The target is RlpA, an endolytic peptidoglycan transglycosylase from Devosia: MTKKAVLAAASVAALLLSSSAAYAQCGGASWYGPGFNGKVAASGEVFNQDAMTAAHRTLPFGTKVEVTDQNTGKTVEVTINDRGPFHGKRIIDLSKGAAAALGFQNRGVTSVCIAEK

The starting binder is a 92-residue helical minibinder: SKEDLEEAKKILKERSESGGPLSDMQIALLKKLLGPEHSEFFEQLETVQDKYDDEVEANIGMDEEELLAKLKPFTDQLKELVERLYKKLEEQ

Predicted complex (target, then binder):
Amino acid sequence: MTKKAVLAAASVAALLLSSSAAYAQCGGASWYGPGFNGKVAASGEVFNQDAMTAAHRTLPFGTKVEVTDQNTGKTVEVTINDRGPFHGKRIIDLSKGAAAALGFQNRGVTSVCIAEK
Amino acid sequence: SKEDLEEAKKILKERSESGGPLSDMQIALLKKLLGPEHSEFFEQLETVQDKYDDEVEANIGMDEEELLAKLKPFTDQLKELVERLYKKLEEQ
Repeated sequence: MTKKAVLAAASVAALLLSSSAAYAQCGGASWYGPGFNGKVAASGEVFNQDAMTAAHRTLPFGTKVEVTDQNTGKTVEVTINDRGPFHGKRIIDLSKGAAAALGFQNRGVTSVCIAEK
Repeated sequence: SKEDLEEAKKILKERSESGGPLSDMQIALLKKLLGPEHSEFFEQLETVQDKYDDEVEANIGMDEEELLAKLKPFTDQLKELVERLYKKLEEQ
């Protein structure tokens, strides 16, 4: 085994370990509010479309998530209090307030990366 | 029901005025409120929204004005679909 081959293997292993320690999920995001404001979200909380909250399929309710818009680099912090999106390629549905703060409300969809805090 | 119909019309009107695609959560709610009679609308809407999403993903980093211009054909299709359904529901 050459010195080069050993160093390459170690580098790949280090990158994989770093990724697993601070995993971020990236994908599409949309927002919701119309039809939901004032209703009970999956967490049991009353959904307030102007609060900084989001729906995610699997993250525990109450989890704080930093959402970064890949187009602009803008970030917001949201709290997971609902379940979804259930269909398609999107990974998170933001409240109206969170989408407005990120600046994509008018476009309706953006590309994000999310990271647990 | 008549209450479900009114709720669906309100969602469609509010989203139409703000522009852009519906969230998956809004689509699921509308399907529940309107029932299977409108399945063709949802199939058409989801098809156009998938293309919209693909275009956004393909153009990460593009200037906002330029991206909106690329999205306009899909935005126009979404507006037409939503407006057509809204008018159909108004007649019920």

Everything described here, structures and outcomes alike, was computed; nothing was measured in an assay.

The target site is a groove of loops and strands with a strongly basic character. K39, K89, R90 and R107 offer positive charge, while Y32, F36, P34, P85 and V109 offer greasy or flat surface. D82 and D93 are the acidic exceptions.

The binder met this site with four helices. In helix 1, E7 paired with the target's K39, and R15 held the backbone of W31. In helix 2, D24 engaged H87 and R90, while M25, Q26 and L29 lay over F36 and its neighbors. In helix 3, Y52 bonded to the backbone of R107, and D53 and D54 paired with R90 and K89. In helix 4, E64 paired with R107, and three leucines (L67, L68, L71) covered that same arginine. Each round below tested its edits on the best design so far, the incumbent.

## Round 1: S18M+L22E

S18, near the end of helix 1, only grazed the target's N106. L22, in the loop that follows, bonded to R90 through its own backbone. Regarding the target, the S18M+L22E variant was predicted to be about as good a binder as the incumbent, which stayed in place. M18 gained contact with Q105 and N106, and E22 kept the bond to R90. That bond probably survived because it comes from the binder's backbone, not the side chain that changed.

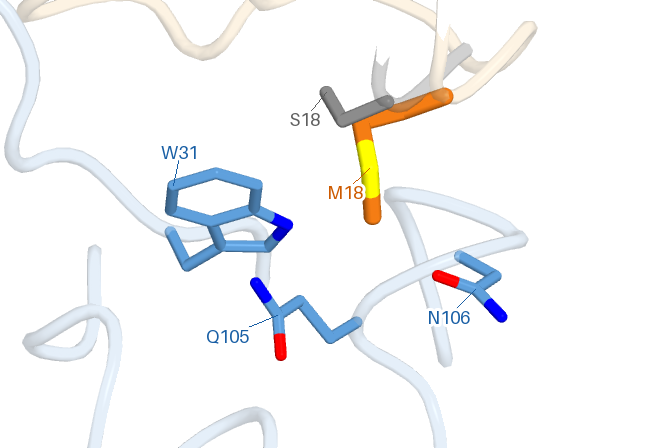
S18M in close-up, with the old side chain in gray, the new one in orange, and the target's W31, Q105 and N106 in blue. The close-ups each come from a single predicted structure, whose polar contacts are dashed; the text counts only contacts that most of the models share.

## Round 2: Q26M+L29S

Both residues sit on helix 2. Q26 hydrogen-bonded to the backbone of the target's P34 and lay against F36; L29 covered G35 and F36. In our computational screen, Q26M+L29S was predicted to leave binding roughly unchanged, so neither edit was kept. M26 lost the hydrogen bond but rested on Y32 and P34, while S29 still touched F36. The new nonpolar contact may have paid for the lost polar one.

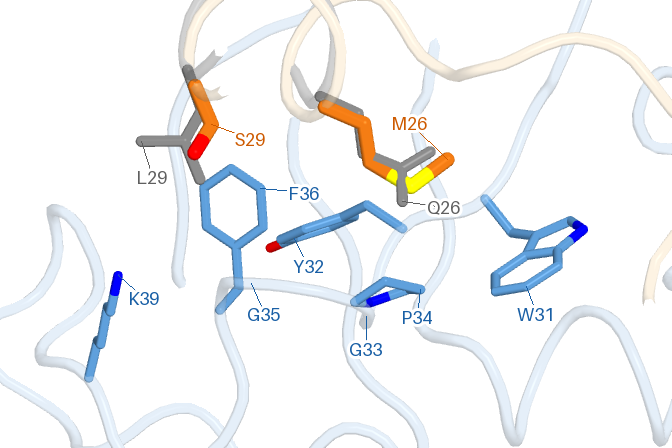
Q26M and L29S beside the target's Y32, P34, G35 and F36.

## Round 3: D24H+N59H

D24, early in helix 2, touched P85 and H87, bonded to the backbone of H87 and formed a salt bridge with R90. N59, at the end of helix 3, merely grazed N71. Carrying D24H+N59H, the binder was predicted to match the incumbent, more or less, and the incumbent stood. H24 lay against H87 and R90 without the salt bridge, and H59 did no more than N59 had. Since D53 also paired with R90, that arginine may not have been left without a partner.

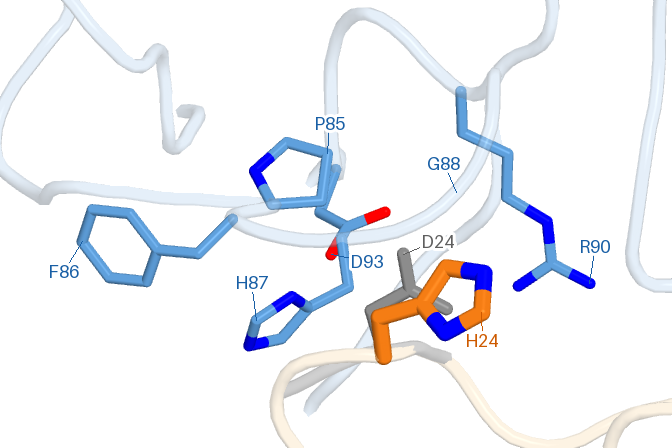
D24H beside the target's P85, H87 and R90.

## Round 4: K10E+M25K

K10, on helix 1, had no lasting contact with the target. M25, on helix 2, was nestled among the target's Y32, F36, A55 and D93. For K10E+M25K, the predicted call was: better. Both edits were carried forward. K25 still lay against Y32 and F36, but now formed a salt bridge with D82 and a hydrogen bond to the backbone of R83. E10 just reached G35. Elsewhere, D4 picked up a salt bridge with K39. Lysine's positive charge beside D82 is a plausible source of the gain, though the two edits were not separated.

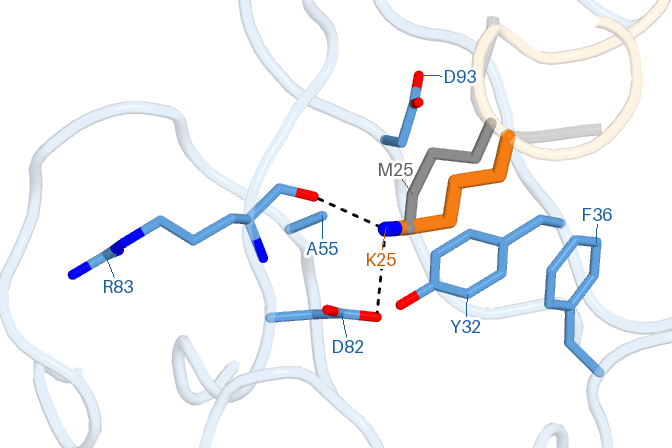
M25K beside the target's Y32, F36, D82 and R83.

## Round 5: K25E+E46M+E64K

This round changed K25, with its links to D82 and R83, along with E46 on helix 3, which lay against the target's H87, and E64 on helix 4, which paired with R107. Under K25E+E46M+E64K, the interface with the target was predicted to become far weaker, and the incumbent was retained. The model could not place this variant reliably, so there are no new contacts to read. Two of the swaps would set like charges near each other, E25 by D82 and K64 by R107, which may have contributed.

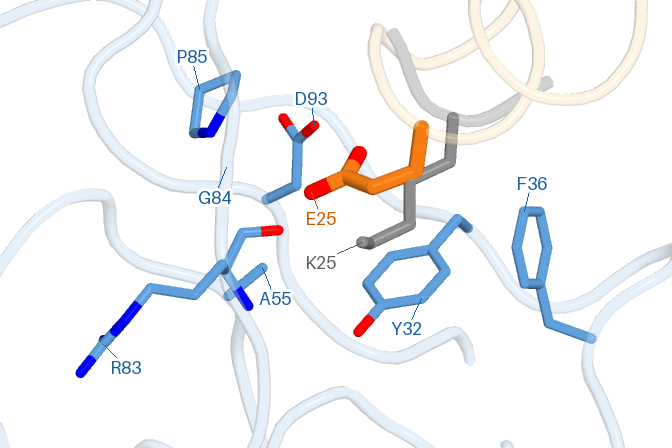
K25E beside the target's Y32, F36, A55 and R83.

## Round 6: E10K+K25A+D54E

E10 grazed G35, K25 held D82 and the backbone of R83, and D54 on helix 3 paired with the target's K89. E10K+K25A+D54E was predicted to weaken binding, and the design went back to the incumbent. A25 kept only F36, K10 found nothing lasting, and E54 lost K89 despite keeping its negative charge. Alanine is too short and too nonpolar to replace lysine's polar links, a likely part of the loss, but three edits share it.

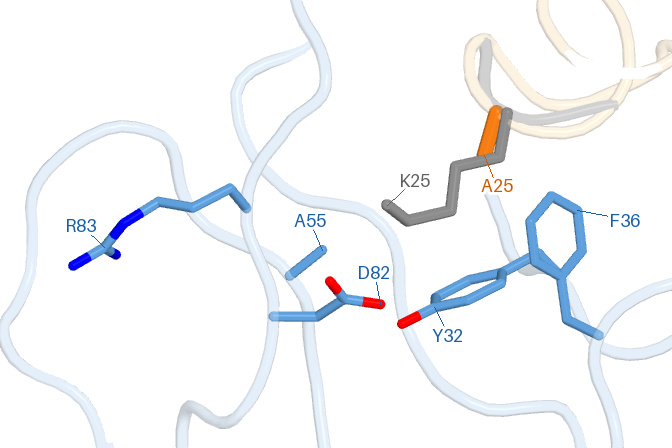
K25A beside the target's Y32, F36, D82 and R83.

## Round 7: E7K+G20K+Q26A

E7 touched G35 and paired with K39. G20, in the first loop, skimmed N106 and R107. Q26 bonded to the backbone of P34 and covered F36. Regarding the target, the E7K+G20K+Q26A variant was predicted to be about as good a binder as the incumbent, which held its place. K7 kept only G35, K20 settled against R107 and G108, and A26 just reached F36. The salt bridges from E7 and D4 to K39 were gone, but E3 formed one in their place. That stand-in acid may have softened the loss.

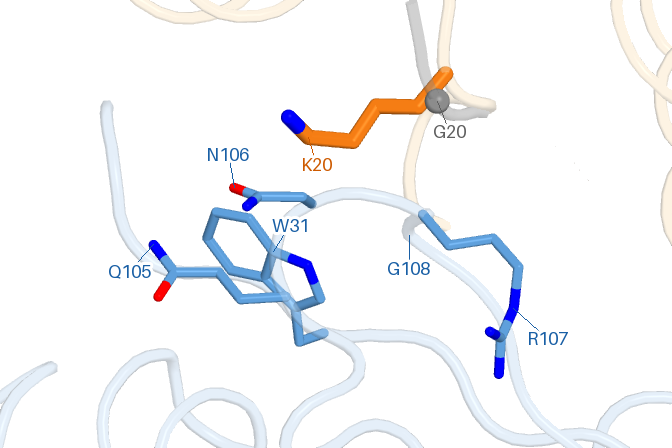
G20K beside the target's N106, R107 and G108.

## Round 8: G20E+Y52D+N59Y

G20 and N59 had only light contact with the target, at N106 and R107 and at N71 respectively. Y52, on helix 3, did more: its side chain bonded to the backbone of R107 and its ring lay against the same residue. In our computational screen, G20E+Y52D+N59Y was predicted to weaken binding greatly, and none of the three was adopted. No dependable placement emerged. Aspartate has no aromatic ring to cover R107, which could be part of the cause, but the edits were not tested apart.

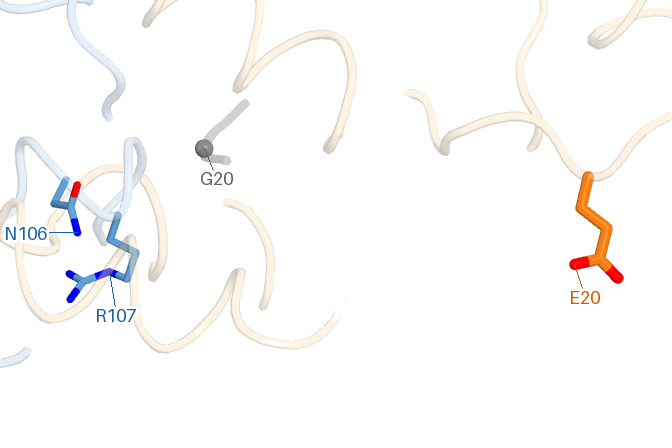
G20E laid onto the earlier design's pose, beside the target's N106 and R107.

## Round 9: K25L+Q49E+I60L

K25 again came under test, with its contacts to Y32, F36, D82 and R83. Q49 on helix 3 grazed R90, and I60, in the loop after it, covered Q70 and S111. Carrying K25L+Q49E+I60L, the binder was predicted to underperform the incumbent, which was kept. L25 still lay against Y32 and F36 but lost D82 and R83. L60 lost S111, while E49 gained a salt bridge with R90. Leucine can offer nonpolar contact but no charge for D82, which probably counted against it.

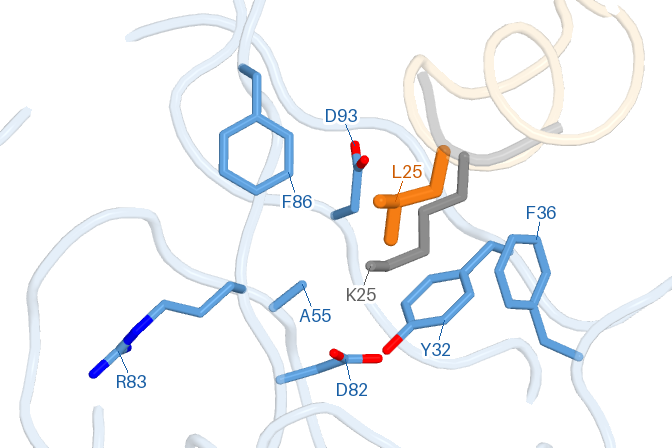
K25L beside the target's Y32, F36, D82 and R83.

## Round 10: E7D+E64A

E7 touched G35 and paired with K39, while E64 paired with R107. For E7D+E64A, the predicted call was: about no difference. The incumbent carried on unedited. D7 kept both of E7's contacts, whereas A64 only skimmed R107. Three leucines on helix 4 still covered that arginine, which may be why losing one salt bridge there cost little.

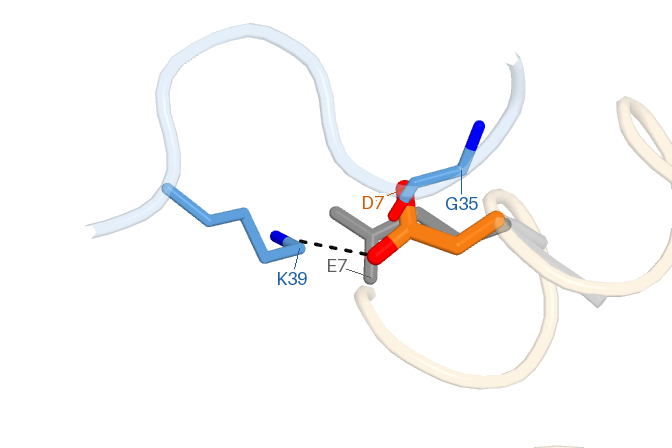
E7D beside the target's G35 and K39.

## Round 11: D50N+Y52E

D50, on helix 3, lightly touched the target's H87. Y52, two positions along, held R107 by its ring and by a bond to the backbone. Under D50N+Y52E, the interface with the target was predicted to become far weaker, so both edits were dropped. Once more the model gave no trustworthy placement. As with aspartate at 52, glutamate brings charge but no ring, a possible reason; the part played by D50N is unknown.

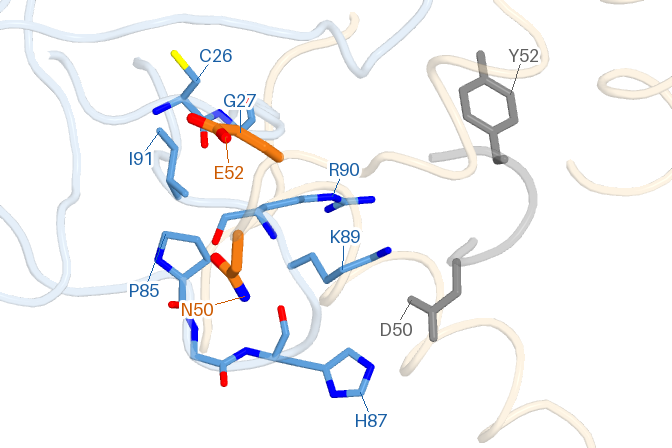
D50N and Y52E laid onto the earlier design's pose, beside the target's H87, K89 and R90.

## Round 12: R15E+L71Q

R15, on helix 1, bonded to the backbone of the target's W31 and lay across that residue. L71, on helix 4, was one of the leucines covering R107. R15E+L71Q was predicted to weaken binding, and the incumbent remained. E15 only grazed W31 and P34, and Q71 only grazed R107. The salt bridge from D4 to K39 also vanished. Glutamate is shorter than arginine and may not span the same distance, though the glutamine could equally be to blame.

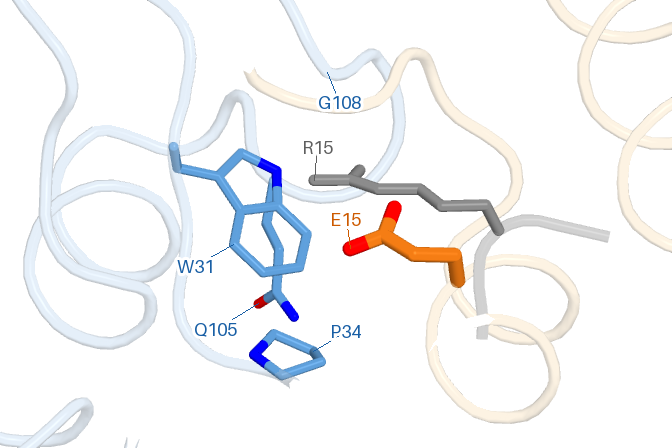
R15E beside the target's W31 and P34.

## Round 13: P21M+Q26L+D53V

P21, in the first loop, covered G108 and V109. Q26 held the backbone of P34 and lay on F36. D53, on helix 3, paired with R90 and touched V109. Regarding the target, the P21M+Q26L+D53V variant was predicted to be about as good a binder as the incumbent, and no edit was carried over. M21 kept V109, L26 kept F36, and V53 kept contact with R90 and V109 without the salt bridge. Nonpolar contact seems to have made up for the lost polar links.

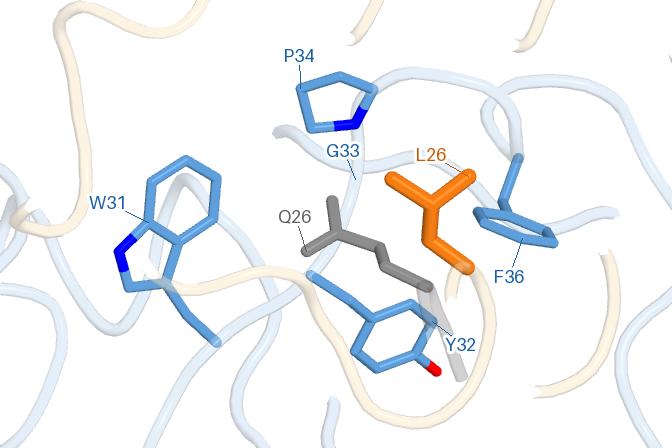
Q26L beside the target's Y32, P34 and F36.

## Round 14: P21L+L67F

P21 was tried again, this time with L67, another of the leucines covering the target's R107. In our computational screen, P21L+L67F was predicted to weaken binding greatly, leaving the incumbent as it was. L21 touched R90 and V109 but left G108. F67 moved from R107 to N71. The backbone bond from L22 to R90 and the salt bridge from D4 to K39 were both lost. Phenylalanine's bulk may not suit the spot beside R107, but P21L could also have done the harm.

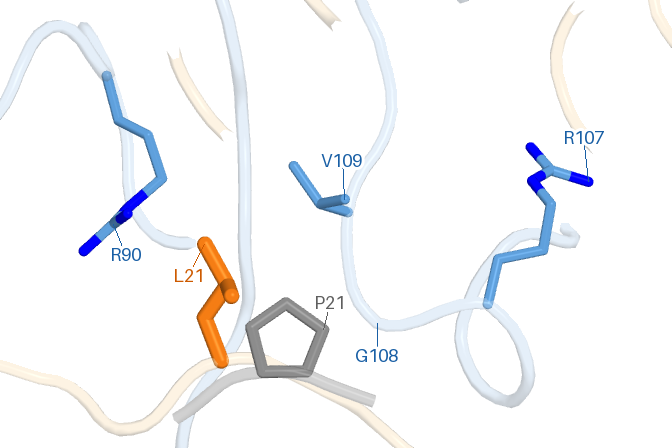
P21L beside the target's R90, G108 and V109.

## Round 15: G20E+L22D+Q26M

G20 skimmed N106 and R107, L22 gave its backbone bond to R90, and Q26 held the backbone of P34 and covered F36. Carrying G20E+L22D+Q26M, the binder was predicted to fall far short of the incumbent, which stayed. The whole binder shifted on the target. E20 landed against W31, D22 kept the backbone bond, and M26 only brushed F36. Contacts from D4 to K39 and from I11 to P34 disappeared. These contacts don't show which edit drove the shift.

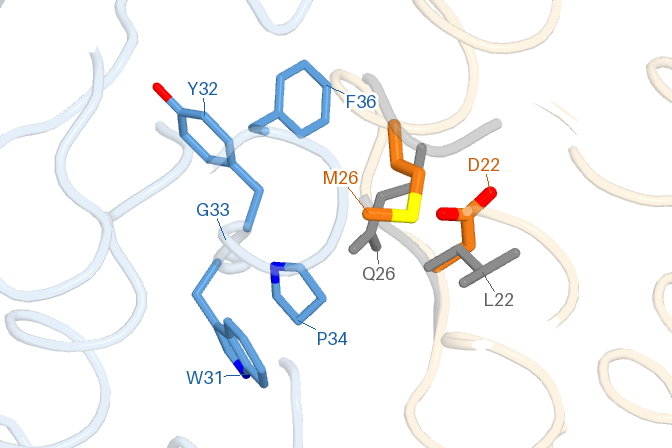
Q26M and L22D beside the target's Y32, P34 and F36.

## Round 16: G20A+S23A+D24E

G20 and S23, both in the first loop, had only glancing contacts. D24 touched P85, F86 and H87 and bonded to the backbone of F86 and H87. For G20A+S23A+D24E, the predicted call was: better. All three edits joined the incumbent. The two alanines touched the target about as lightly as before. E24 kept the backbone bonds and added one to the side chain of H87. Glutamate's extra length may have allowed that reach, though the alanines could have helped too.

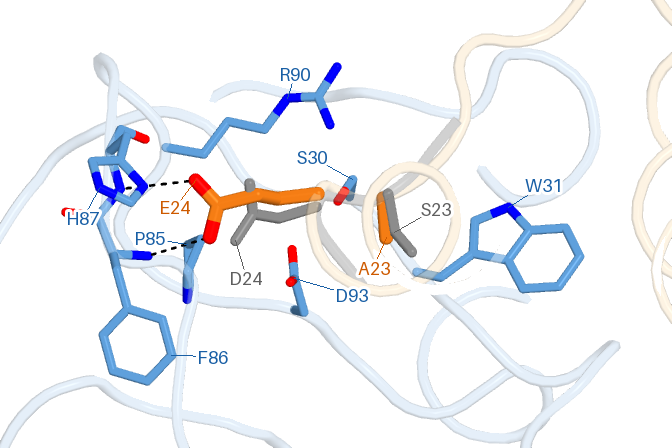
D24E and S23A beside the target's P85, F86, H87 and R90.

## Round 17: E7D+L22M+L29F

E7 paired with K39, L22 held R90 through its backbone, and L29 covered G35 and F36. Under E7D+L22M+L29F, the interface with the target was predicted to become stronger, and the three edits were adopted. D7 kept the salt bridge and lay closely on G35 and K39. M22 kept the backbone bond. F29 gave up G35 but stayed on F36. An aromatic ring facing another is a favorable match, so L29F may have contributed, but the round cannot say how much.

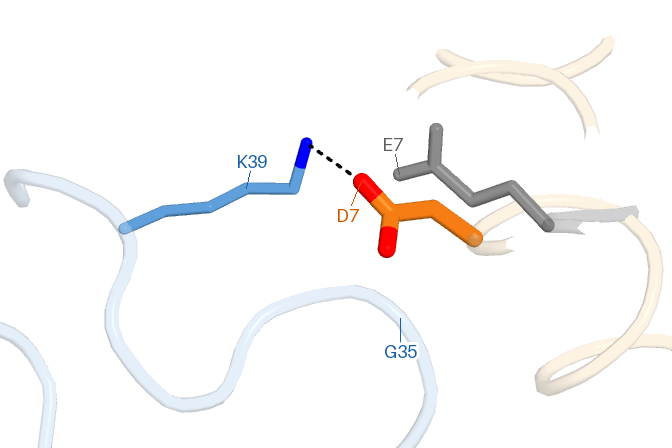
E7D beside the target's G35 and K39.

## Round 18: R15P+E24N+D53F

R15 held W31, E24 bonded to F86 and H87, and D53 paired with R90 while touching V109. R15P+E24N+D53F was predicted to weaken binding, and the incumbent was left unchanged. P15 made no lasting contact. N24 kept P85 and the backbone of H87 but lost its other bonds. F53 lay against R90 and V109 without a salt bridge. Proline fits poorly inside a helix, one likely problem among three changes.

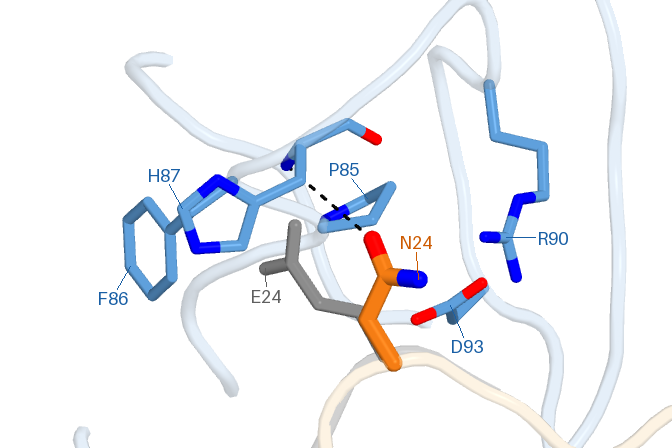
E24N beside the target's P85, F86 and H87.

## Round 19: E10K+P21L

E10 now lay against P34, and P21 covered G108 and V109. Regarding the target, the E10K+P21L variant was predicted to be a worse binder than the incumbent, and neither edit was taken up. K10 only skimmed P34 and G35, and L21 kept V109 but not G108. Y52 also lost its contact with R107, and V56 its contact with V109. Weaker nonpolar contact at several points may explain the drop, with the blame still shared.

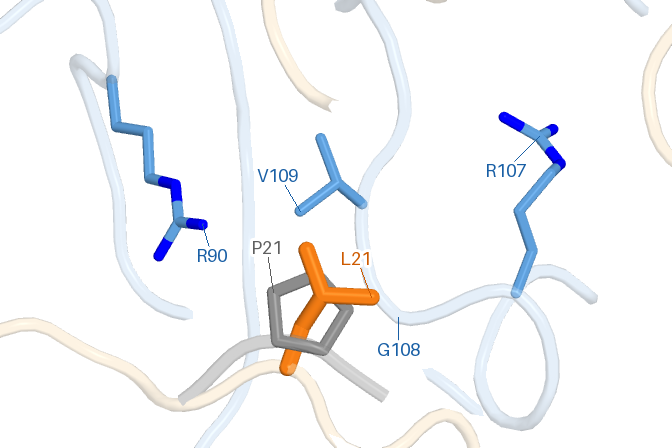
P21L beside the target's G108 and V109.

## The final design

The best design overall was the one standing after round 17. It carries E7D, K10E, G20A, L22M, S23A, D24E, M25K and L29F, and was predicted to bind far better than the start: SKEDLEDAKEILKERSESGAPMAEKQIAFLKKLLGPEHSEFFEQLETVQDKYDDEVEANIGMDEEELLAKLKPFTDQLKELVERLYKKLEEQ

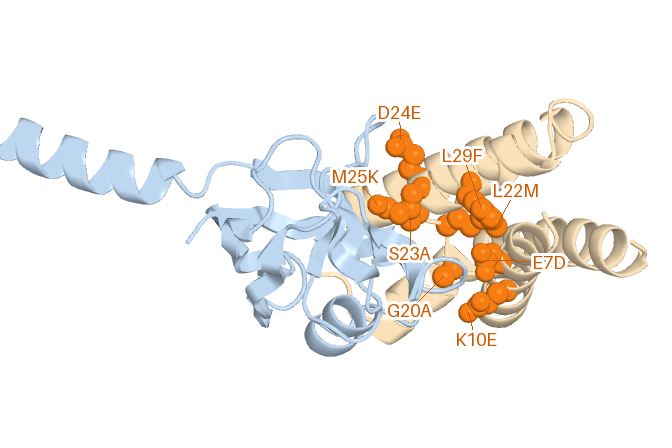
The whole final complex, with the target in pale blue, the binder in pale orange, and the side chains that differ from the start as orange spheres.

## What this target wants from a binder

The predictions favor a binder that answers a basic surface with well-placed acids. D7 for K39, D53 for R90, and D54 and E57 for K89 all fit that pattern. Position 24 favors glutamate, which reaches H87 as well as the backbone beside it. Not every acid is essential: losing the one at 64 or 53 was tolerated in some combinations, though lysine at 64 appeared in a far weaker one.

Position 25 is the exception, and favors lysine. It lies on Y32 and F36 while meeting D82 and R83. Alanine, leucine and glutamate there all came with predicted losses, always in company with other edits.

Position 52 favors tyrosine, for its ring and its bond to the backbone of R107; both acids tried there came with large predicted losses. Position 15 favors arginine to hold W31. The leucines at 67, 68 and 71 cover R107, and changing 67 or 71 accompanied weaker predictions. Phenylalanine suits position 29, facing F36.

Some positions are forgiving. Position 26 took methionine, alanine or leucine without clear cost in at least one combination each, and position 22 can vary because its bond comes from the backbone. In the first loop, a small residue at 20 and proline at 21 look safest: glutamate at 20 and leucine at 21 each appeared twice, both times in weaker variants. The same was true of lysine at 10. Since edits were nearly always tested together, these are leanings to test one at a time, not settled rules.